# Tuning a minibinder against a bacterial HEAT repeat protein

The target is a bacterial HEAT repeat domain-containing protein, or possibly one domain of it. Its site spans several helices and nearby loops, with a hydrophobic patch beside a more polar, partly acidic one.

Target sequence: MGPFRETWTKAEVEAVIARGDPAELLYVPLVVSLDPPGRVWAEQICLRLAGHPSPDVRGNALLGLGHLARIFRSLHRRRVQPAIEAGLQDRDPGVRGHASSAAEDVAWYLGWVLAGREHTRGRPVCPR

Starting 64-residue minibinder: SAAREFLEFARAAASHYLAGNISRKIFYAALESSSKRFSDQLPEREREEIVEEVIREVEERLAR

In silico complex, binder last:
Amino acid sequence: MGPFRETWTKAEVEAVIARGDPAELLYVPLVVSLDPPGRVWAEQICLRLAGHPSPDVRGNALLGLGHLARIFRSLHRRRVQPAIEAGLQDRDPGVRGHASSAAEDVAWYLGWVLAGREHTRGRPVCPR
Amino acid sequence: SAAREFLEFARAAASHYLAGNISRKIFYAALESSSKRFSDQLPEREREEIVEEVIREVEERLAR
């Protein structure tokens, strides 16, 4: 079965993950975060993939966490925040772009303050 | 180049969509994700042009 049609099951997602092909895996975070059957399951799928060696896969996983923040207005902070912060320091510029998008989402929808973002805007500037 | 890399990714997503492996919703989400990934490397107009080209290629194939 190919990746993801209009309808899908958790078992189909697990089958794609088990096959391990990055060309298929990169779609998993998009599927589970845009039509999540529930927050906990979708979040855990994205967290599993956020450390993947393929920048396409891990970048989409971080973007997906941002989607879930928008949809559910709640995430497991102790697990999600470190994943996004690691993505902001990723060696791959595309992953940093996705992590930045996710960081904006969790800041806006959840009110999180993340390391690596506080020095750019809203910081008081010393008068000179 | 960043433009070639983005175009290759977008065409791969289009190929999956045309093959029935991903839905239209996921195809457009993949285009949006890829555009965001390249936002620091490519101007918005160039990214929009690439997306429009790929969507046009898909629509032409579906028309036949």

At the outset, the binder's second helix lays Lys25, Ile26 and Ala30 against target Leu34, Val31 and Tyr27, while binder Ser33 and Arg37 face the polar patch. The binder's first helix and the connecting loop also touch the target.

Every structure and effect here comes from computational prediction, not from measurement. Each mutant is built on the best design so far, the working design, and compared with it.

## 1. What does p.Asn21Glu do?

Prediction: The mutant ranks higher and becomes the working design.

In the binder's loop, Asn21 rests against target Gly2 and forms a backbone hydrogen bond with target Phe4. Glu21 only grazes Phe4, but target Tyr27 gains a hydrogen bond from binder His16 and packing from binder Ile26. Loosening the loop may let the helices settle better.

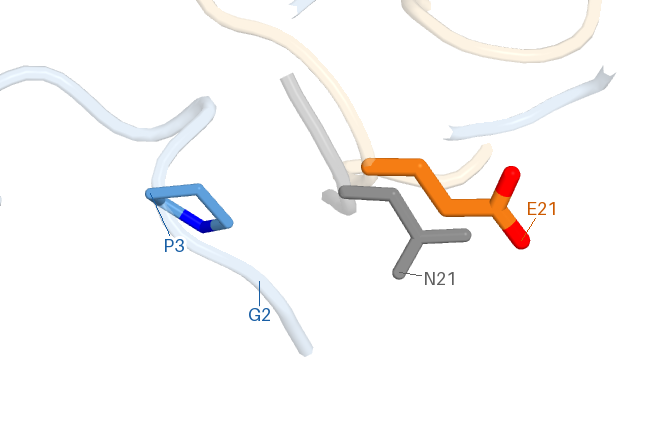
The p.Asn21Glu site, with the old side chain in gray, the new in orange, and target Gly2 and Pro3 in blue. Here and below, any dashes link polar atoms that lie close in one sampled model; the text counts only contacts that most of the models share.

## 2. How does p.Glu44Lys fare?

Prediction: The ranking hardly moves, so Glu44 stays.

Neither side chain at this third-helix position steadily touches the target. New contacts elsewhere, binder Ala29 with target Leu30 and binder Lys36 with target Leu63, bring no net benefit.

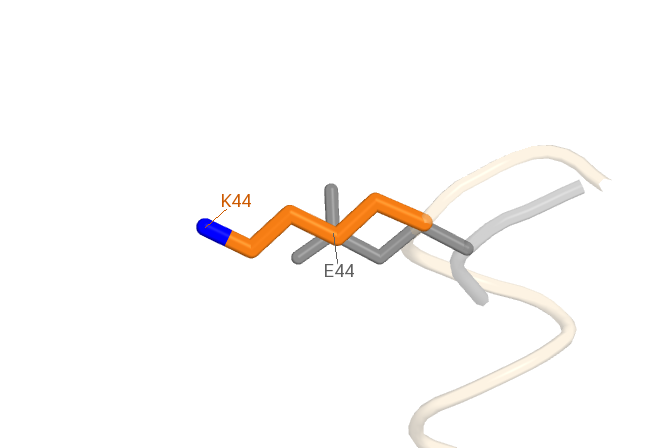
The p.Glu44Lys site, with no target residue close enough to draw.

## 3. What follows from p.Ser35Asp?

Prediction: The modelled interaction gets stronger, and the mutation is kept.

Neither serine nor aspartate engages the target from this spot on the second helix. Binder Ala29 and Gln41 do gain contacts with target Leu30 and Pro93, suggesting an indirect effect on how the helix sits.

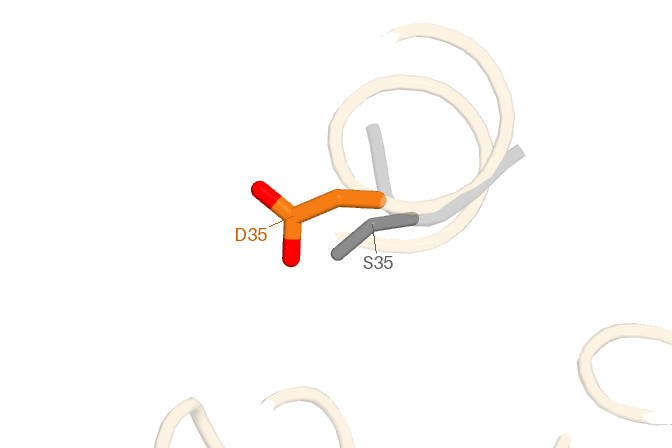
A view of p.Ser35Asp, with no target residue in drawing range.

## 4. Does p.Ile26Val matter?

Prediction: Modelled binding is about the same, and Ile26 remains.

Valine is one carbon smaller but still branched and hydrophobic, and it preserves isoleucine's packing against target Tyr27 and Val31.

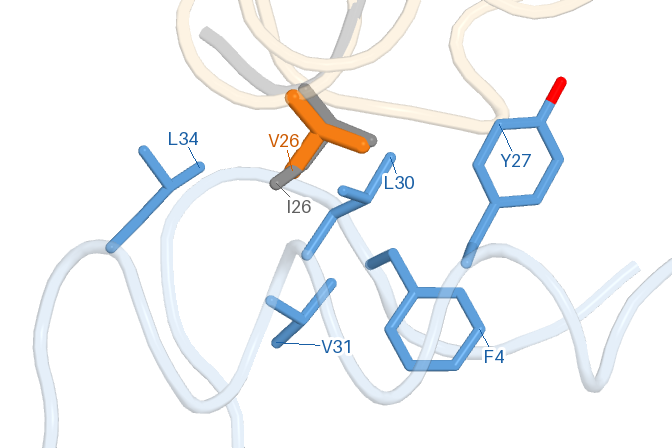
The p.Ile26Val site beside target Tyr27, Leu30 and Val31.

## 5. What happens with p.Lys25Asp?

Prediction: It ranks level with the working design and is set aside.

Binder Lys25 lies against target Leu34, which the shorter aspartate scarcely reaches. That contact appears dispensable.

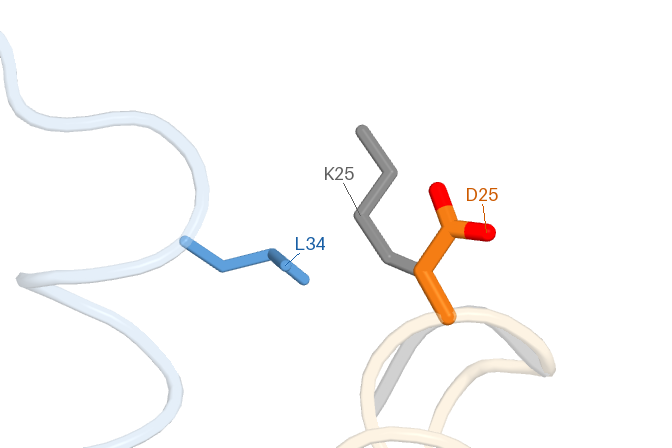
The p.Lys25Asp site next to target Leu34.

## 6. How does p.Gly20Ala compare?

Prediction: There is little difference, so Gly20 is retained.

This loop glycine's backbone hydrogen-bonds to target Arg5, whereas alanine makes no lasting contact. The bond seems to contribute little.

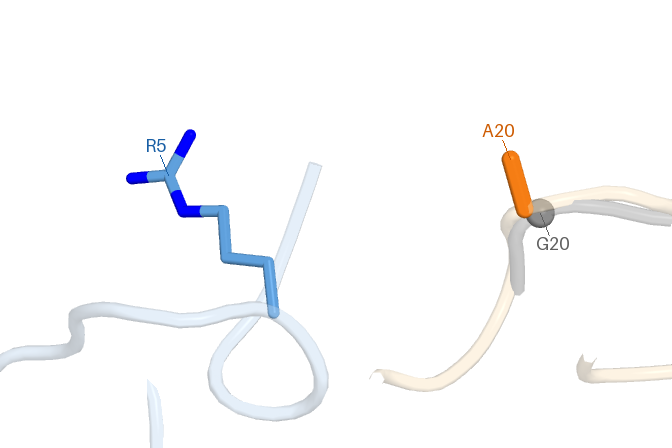
A view of p.Gly20Ala with target Arg5.

## 7. What is the effect of p.Ile26Lys?

Prediction: The mutant ranks far lower and is dropped.

Binder Ile26 nestles against target Tyr27 and Val31. With lysine, the binder can no longer be placed reliably, probably because burying a charge in this hydrophobic patch is costly.

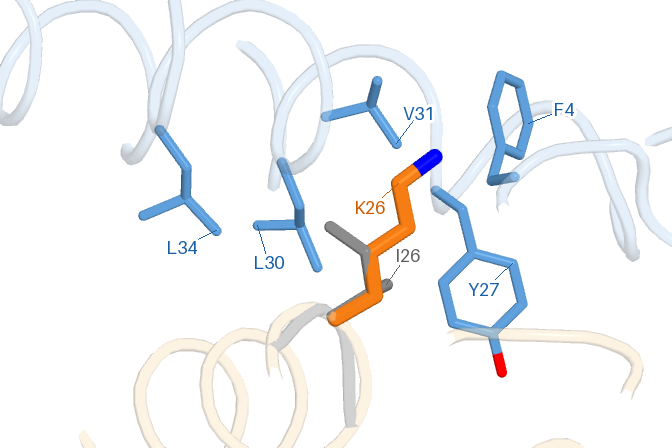
The p.Ile26Lys mutant overlaid on the working design's pose, near target Tyr27, Leu30 and Val31.

## 8. Where does p.Arg37Thr rank?

Prediction: It ranks much lower, leaving the working design unchanged.

Binder Arg37 forms salt bridges with target Asp56 and Asp92 and leans on target Gly94 and His98. Threonine keeps only the Gly94 contact, and binder Gln41 leaves target Pro93. A short, neutral side chain seems ill suited to this acidic patch.

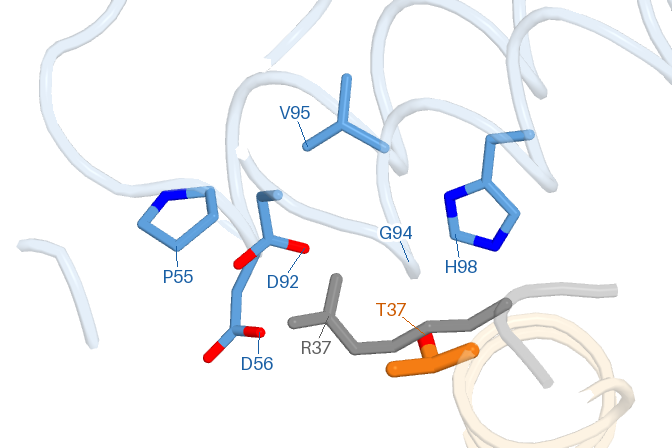
The p.Arg37Thr site with target Asp56, Asp92, Gly94 and His98.

## 9. What about p.His16Tyr + p.Lys25Arg + p.Arg37Glu?

Prediction: The combination is predicted to weaken binding sharply and is discarded.

Binder Tyr16 still touches target Tyr27 but lacks histidine's hydrogen bond. Binder Arg25 trades packing against target Leu34 for a hydrogen bond to its backbone. Binder Glu37 loses the salt bridges and brings a negative charge near target Asp56. Repulsion is a plausible cause, though the mutations are not tested separately.

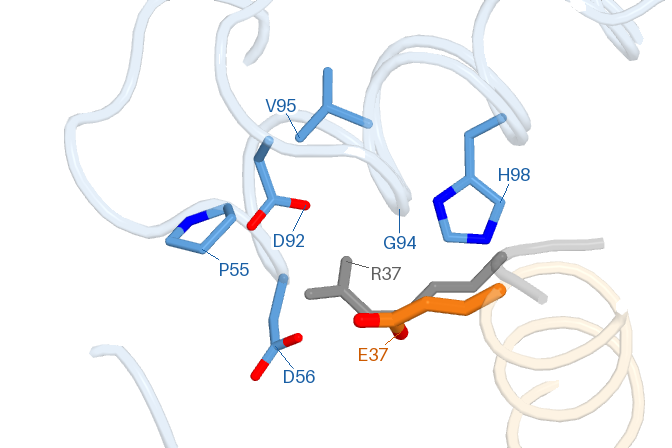
The p.Arg37Glu site with target Asp56, Asp92 and Gly94.

## 10. How does p.Glu21Thr + p.Ile26Val + p.Ala30Ile perform?

Prediction: The modelled interaction gets much weaker, and none is kept.

Binder Thr21, like glutamate, only skims the target's N-terminal stretch. Binder Val26 loses target Val31, while Ile30 presses on target Tyr27, which alanine merely brushes. Binder His16 loses Tyr27, and binder Ser23 loses its backbone hydrogen bond to target Phe4. Since p.Ile26Val alone is neutral, the other mutations or the combination are likely responsible.

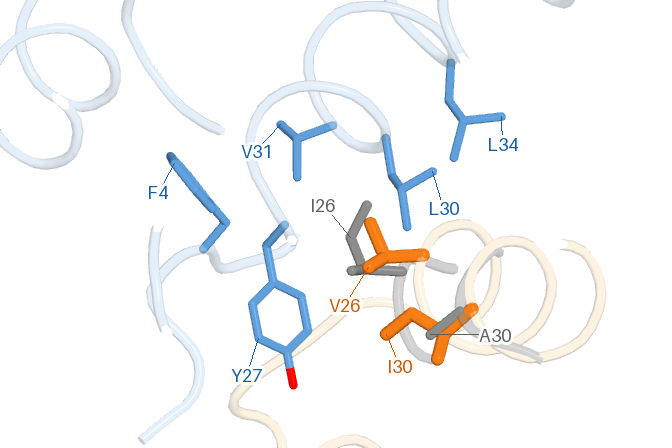
A view of p.Ile26Val + p.Ala30Ile with target Phe4, Tyr27 and Val31.

## 11. What does p.Ala30Trp do?

Prediction: It falls far down the ranking and is not adopted.

Binder Ala30 sits just within reach of target Tyr27 and Leu30. Tryptophan yields no dependable bound arrangement, suggesting too little room for its rings.

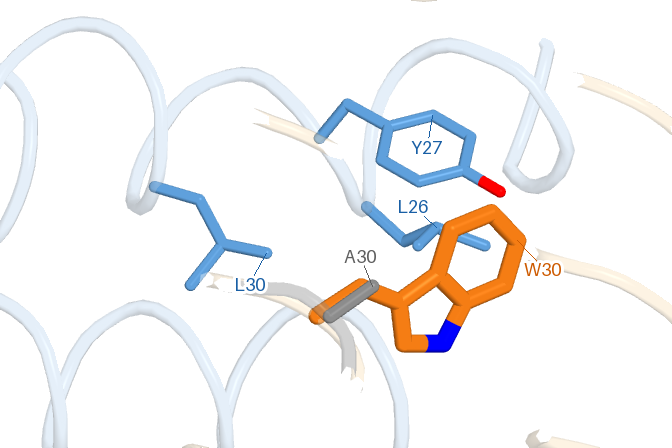
The p.Ala30Trp mutant overlaid on the working design's pose, with target Leu26, Tyr27 and Leu30.

## 12. How does p.Ala30Asp fare?

Prediction: The modelled interaction holds roughly steady, and Ala30 stays.

Aspartate meets target Leu30 more fully than alanine does, but binder His16 loses target Tyr27 and binder Ala29 loses Leu30. Gains and losses may cancel.

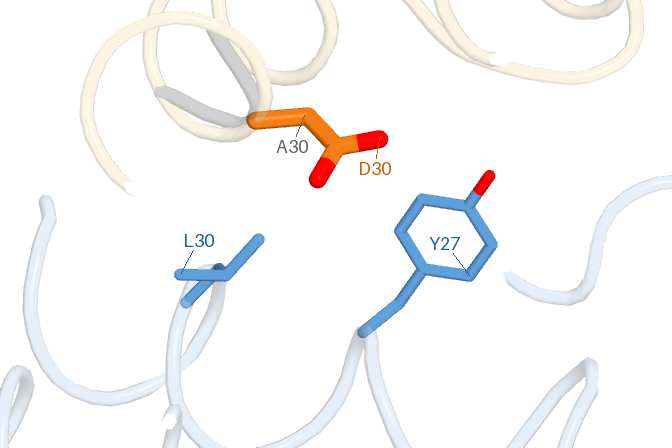
The p.Ala30Asp site beside target Tyr27 and Leu30.

## 13. Does p.Arg37Lys matter?

Prediction: It is predicted to strengthen binding and joins the working design.

Lysine retains the salt bridge to target Asp56 and the packing against target Gly94 and His98, while giving up target Asp92. Positive charge appears to suit this position, but the contacts do not explain lysine's advantage.

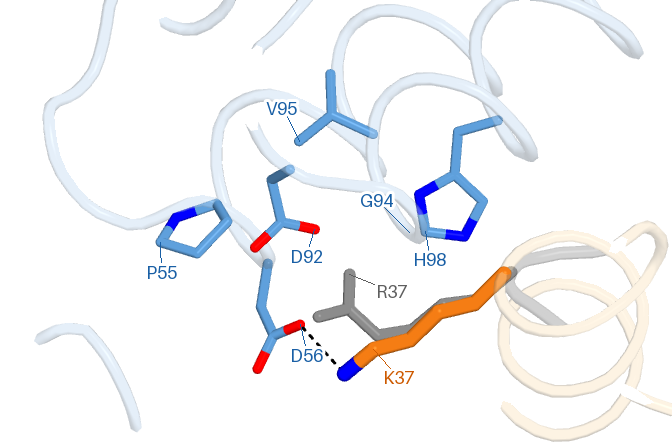
A view of p.Arg37Lys with target Asp56, Asp92, Gly94 and His98.

## 14. What happens with p.Ile26Leu?

Prediction: The rank is essentially unchanged, so Ile26 remains.

Binder Ile26 now rests mainly on target Val31, and leucine adds target Phe4, Tyr27 and Leu30. Elsewhere, binder Ser33 replaces Ala29 against Leu30, and binder Ser23 reaches target Glu6. Broader contact does not guarantee a higher rank.

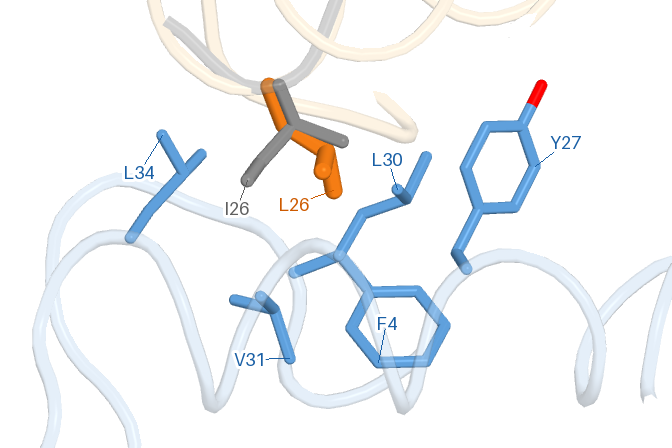
The p.Ile26Leu site among target Phe4, Tyr27, Leu30 and Val31.

## 15. What about p.Ala29Gly + p.Ala30Asn + p.Glu44Lys?

Prediction: This mutant ranks higher, and all three mutations carry forward.

Binder Gly29 largely gives up alanine's packing against target Leu30 and Leu34. Binder Asn30 makes fuller contact with target Tyr27, and Lys44 stays clear of the target. Binder Ala13, Ile26 and Glu32 gain target Tyr27, Leu30 and His67, respectively, while Tyr27 loses its hydrogen bond with binder His16 and its contact with binder Ile22. The interface seems to resettle. Although p.Glu44Lys alone is neutral in an earlier design, no single mutation can be credited.

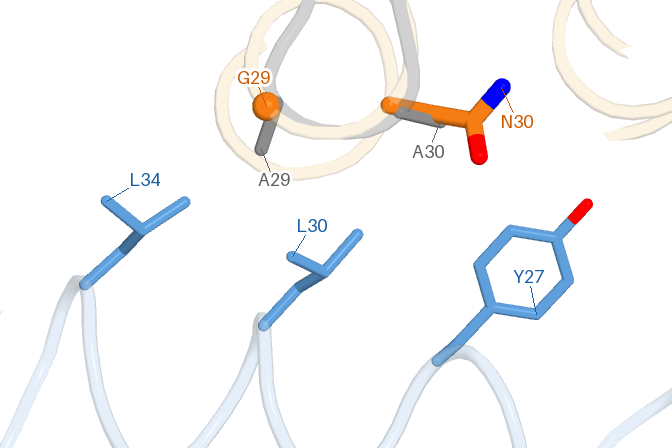
A view of p.Ala29Gly + p.Ala30Asn with target Tyr27, Leu30 and Leu34.

## 16. How does p.Ser23Asp + p.Ile26Gln + p.Lys36Leu compare?

Prediction: Modelled binding weakens greatly, and the working design stands.

Beforehand, binder Ser23 engages target Phe4 and Arg5, Ile26 covers target Tyr27, Leu30 and Val31, and Lys36 touches target Ser101. The mutant's placement is uncertain. Polar glutamine in the hydrophobic patch could be responsible, echoing p.Ile26Lys, but the other mutations may contribute.

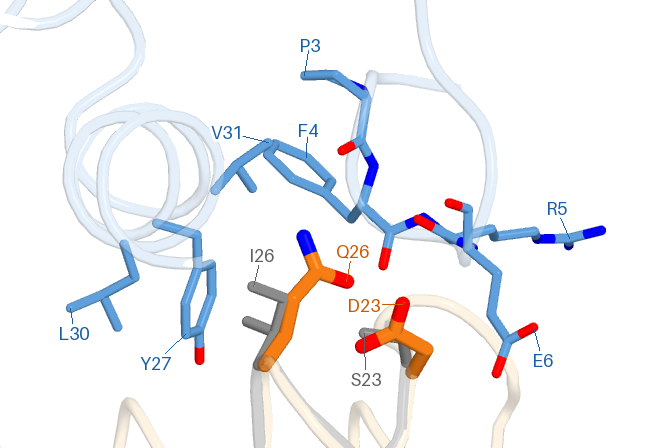
The p.Ser23Asp + p.Ile26Gln mutations overlaid on the working design's pose, near target Phe4, Arg5, Tyr27 and Val31.

## 17. What is the effect of p.Ala13Gly?

Prediction: The mutant ranks far lower, so Ala13 stays.

From the binder's first helix, Ala13 touches target Tyr27. With glycine, no convincing complex emerges. Losing the methyl group may remove useful packing, destabilize the helix, or both.

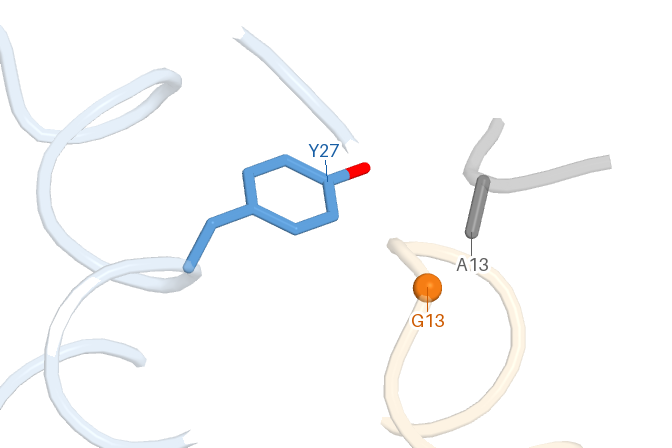
The p.Ala13Gly site beside target Tyr27.

## The resulting design

The best design carries p.Asn21Glu + p.Ala29Gly + p.Ala30Asn + p.Ser35Asp + p.Arg37Lys + p.Glu44Lys. It ranks far higher than the start, with a confidently predicted interface.

Final sequence: SAAREFLEFARAAASHYLAGEISRKIFYGNLESSDKKFSDQLPKREREEIVEEVIREVEERLAR

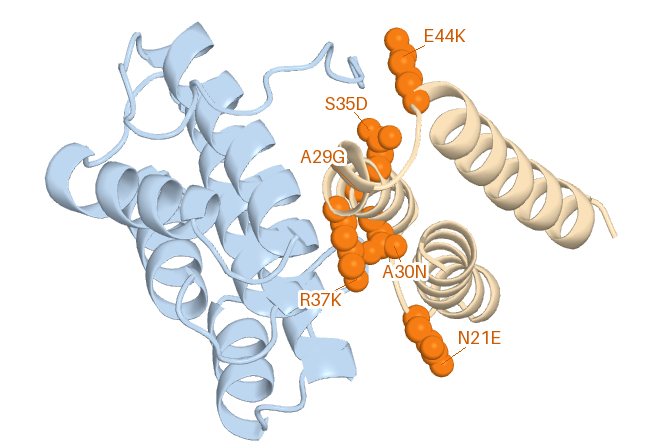
The whole final complex, with the target in pale blue, the binder in pale orange and mutated side chains as orange spheres.

## What this target wants from a binder

At the hydrophobic patch of target Tyr27, Leu30 and Val31, the predictions favor an aliphatic residue at binder position 26, where isoleucine, valine and leucine perform alike. Beside Tyr27, they favor alanine at binder position 13 and a compact side chain at 30, such as alanine, aspartate or asparagine.

At the polar patch, they favor a positive charge at binder position 37, preferably lysine, paired with target Asp56. Binder Ser33 hydrogen-bonds to target Asn60 and His98, and binder Ser23 pairs backbones with target Phe4, in both starting and final designs, though neither is tested alone.

The predictions argue against lysine at binder position 26, tryptophan at 30, glycine at 13, and threonine or probably glutamate at 37. Binder positions 20 and 25 look more forgiving, and the gains at 21 and 35 suggest that residues with little direct contact are also worth varying.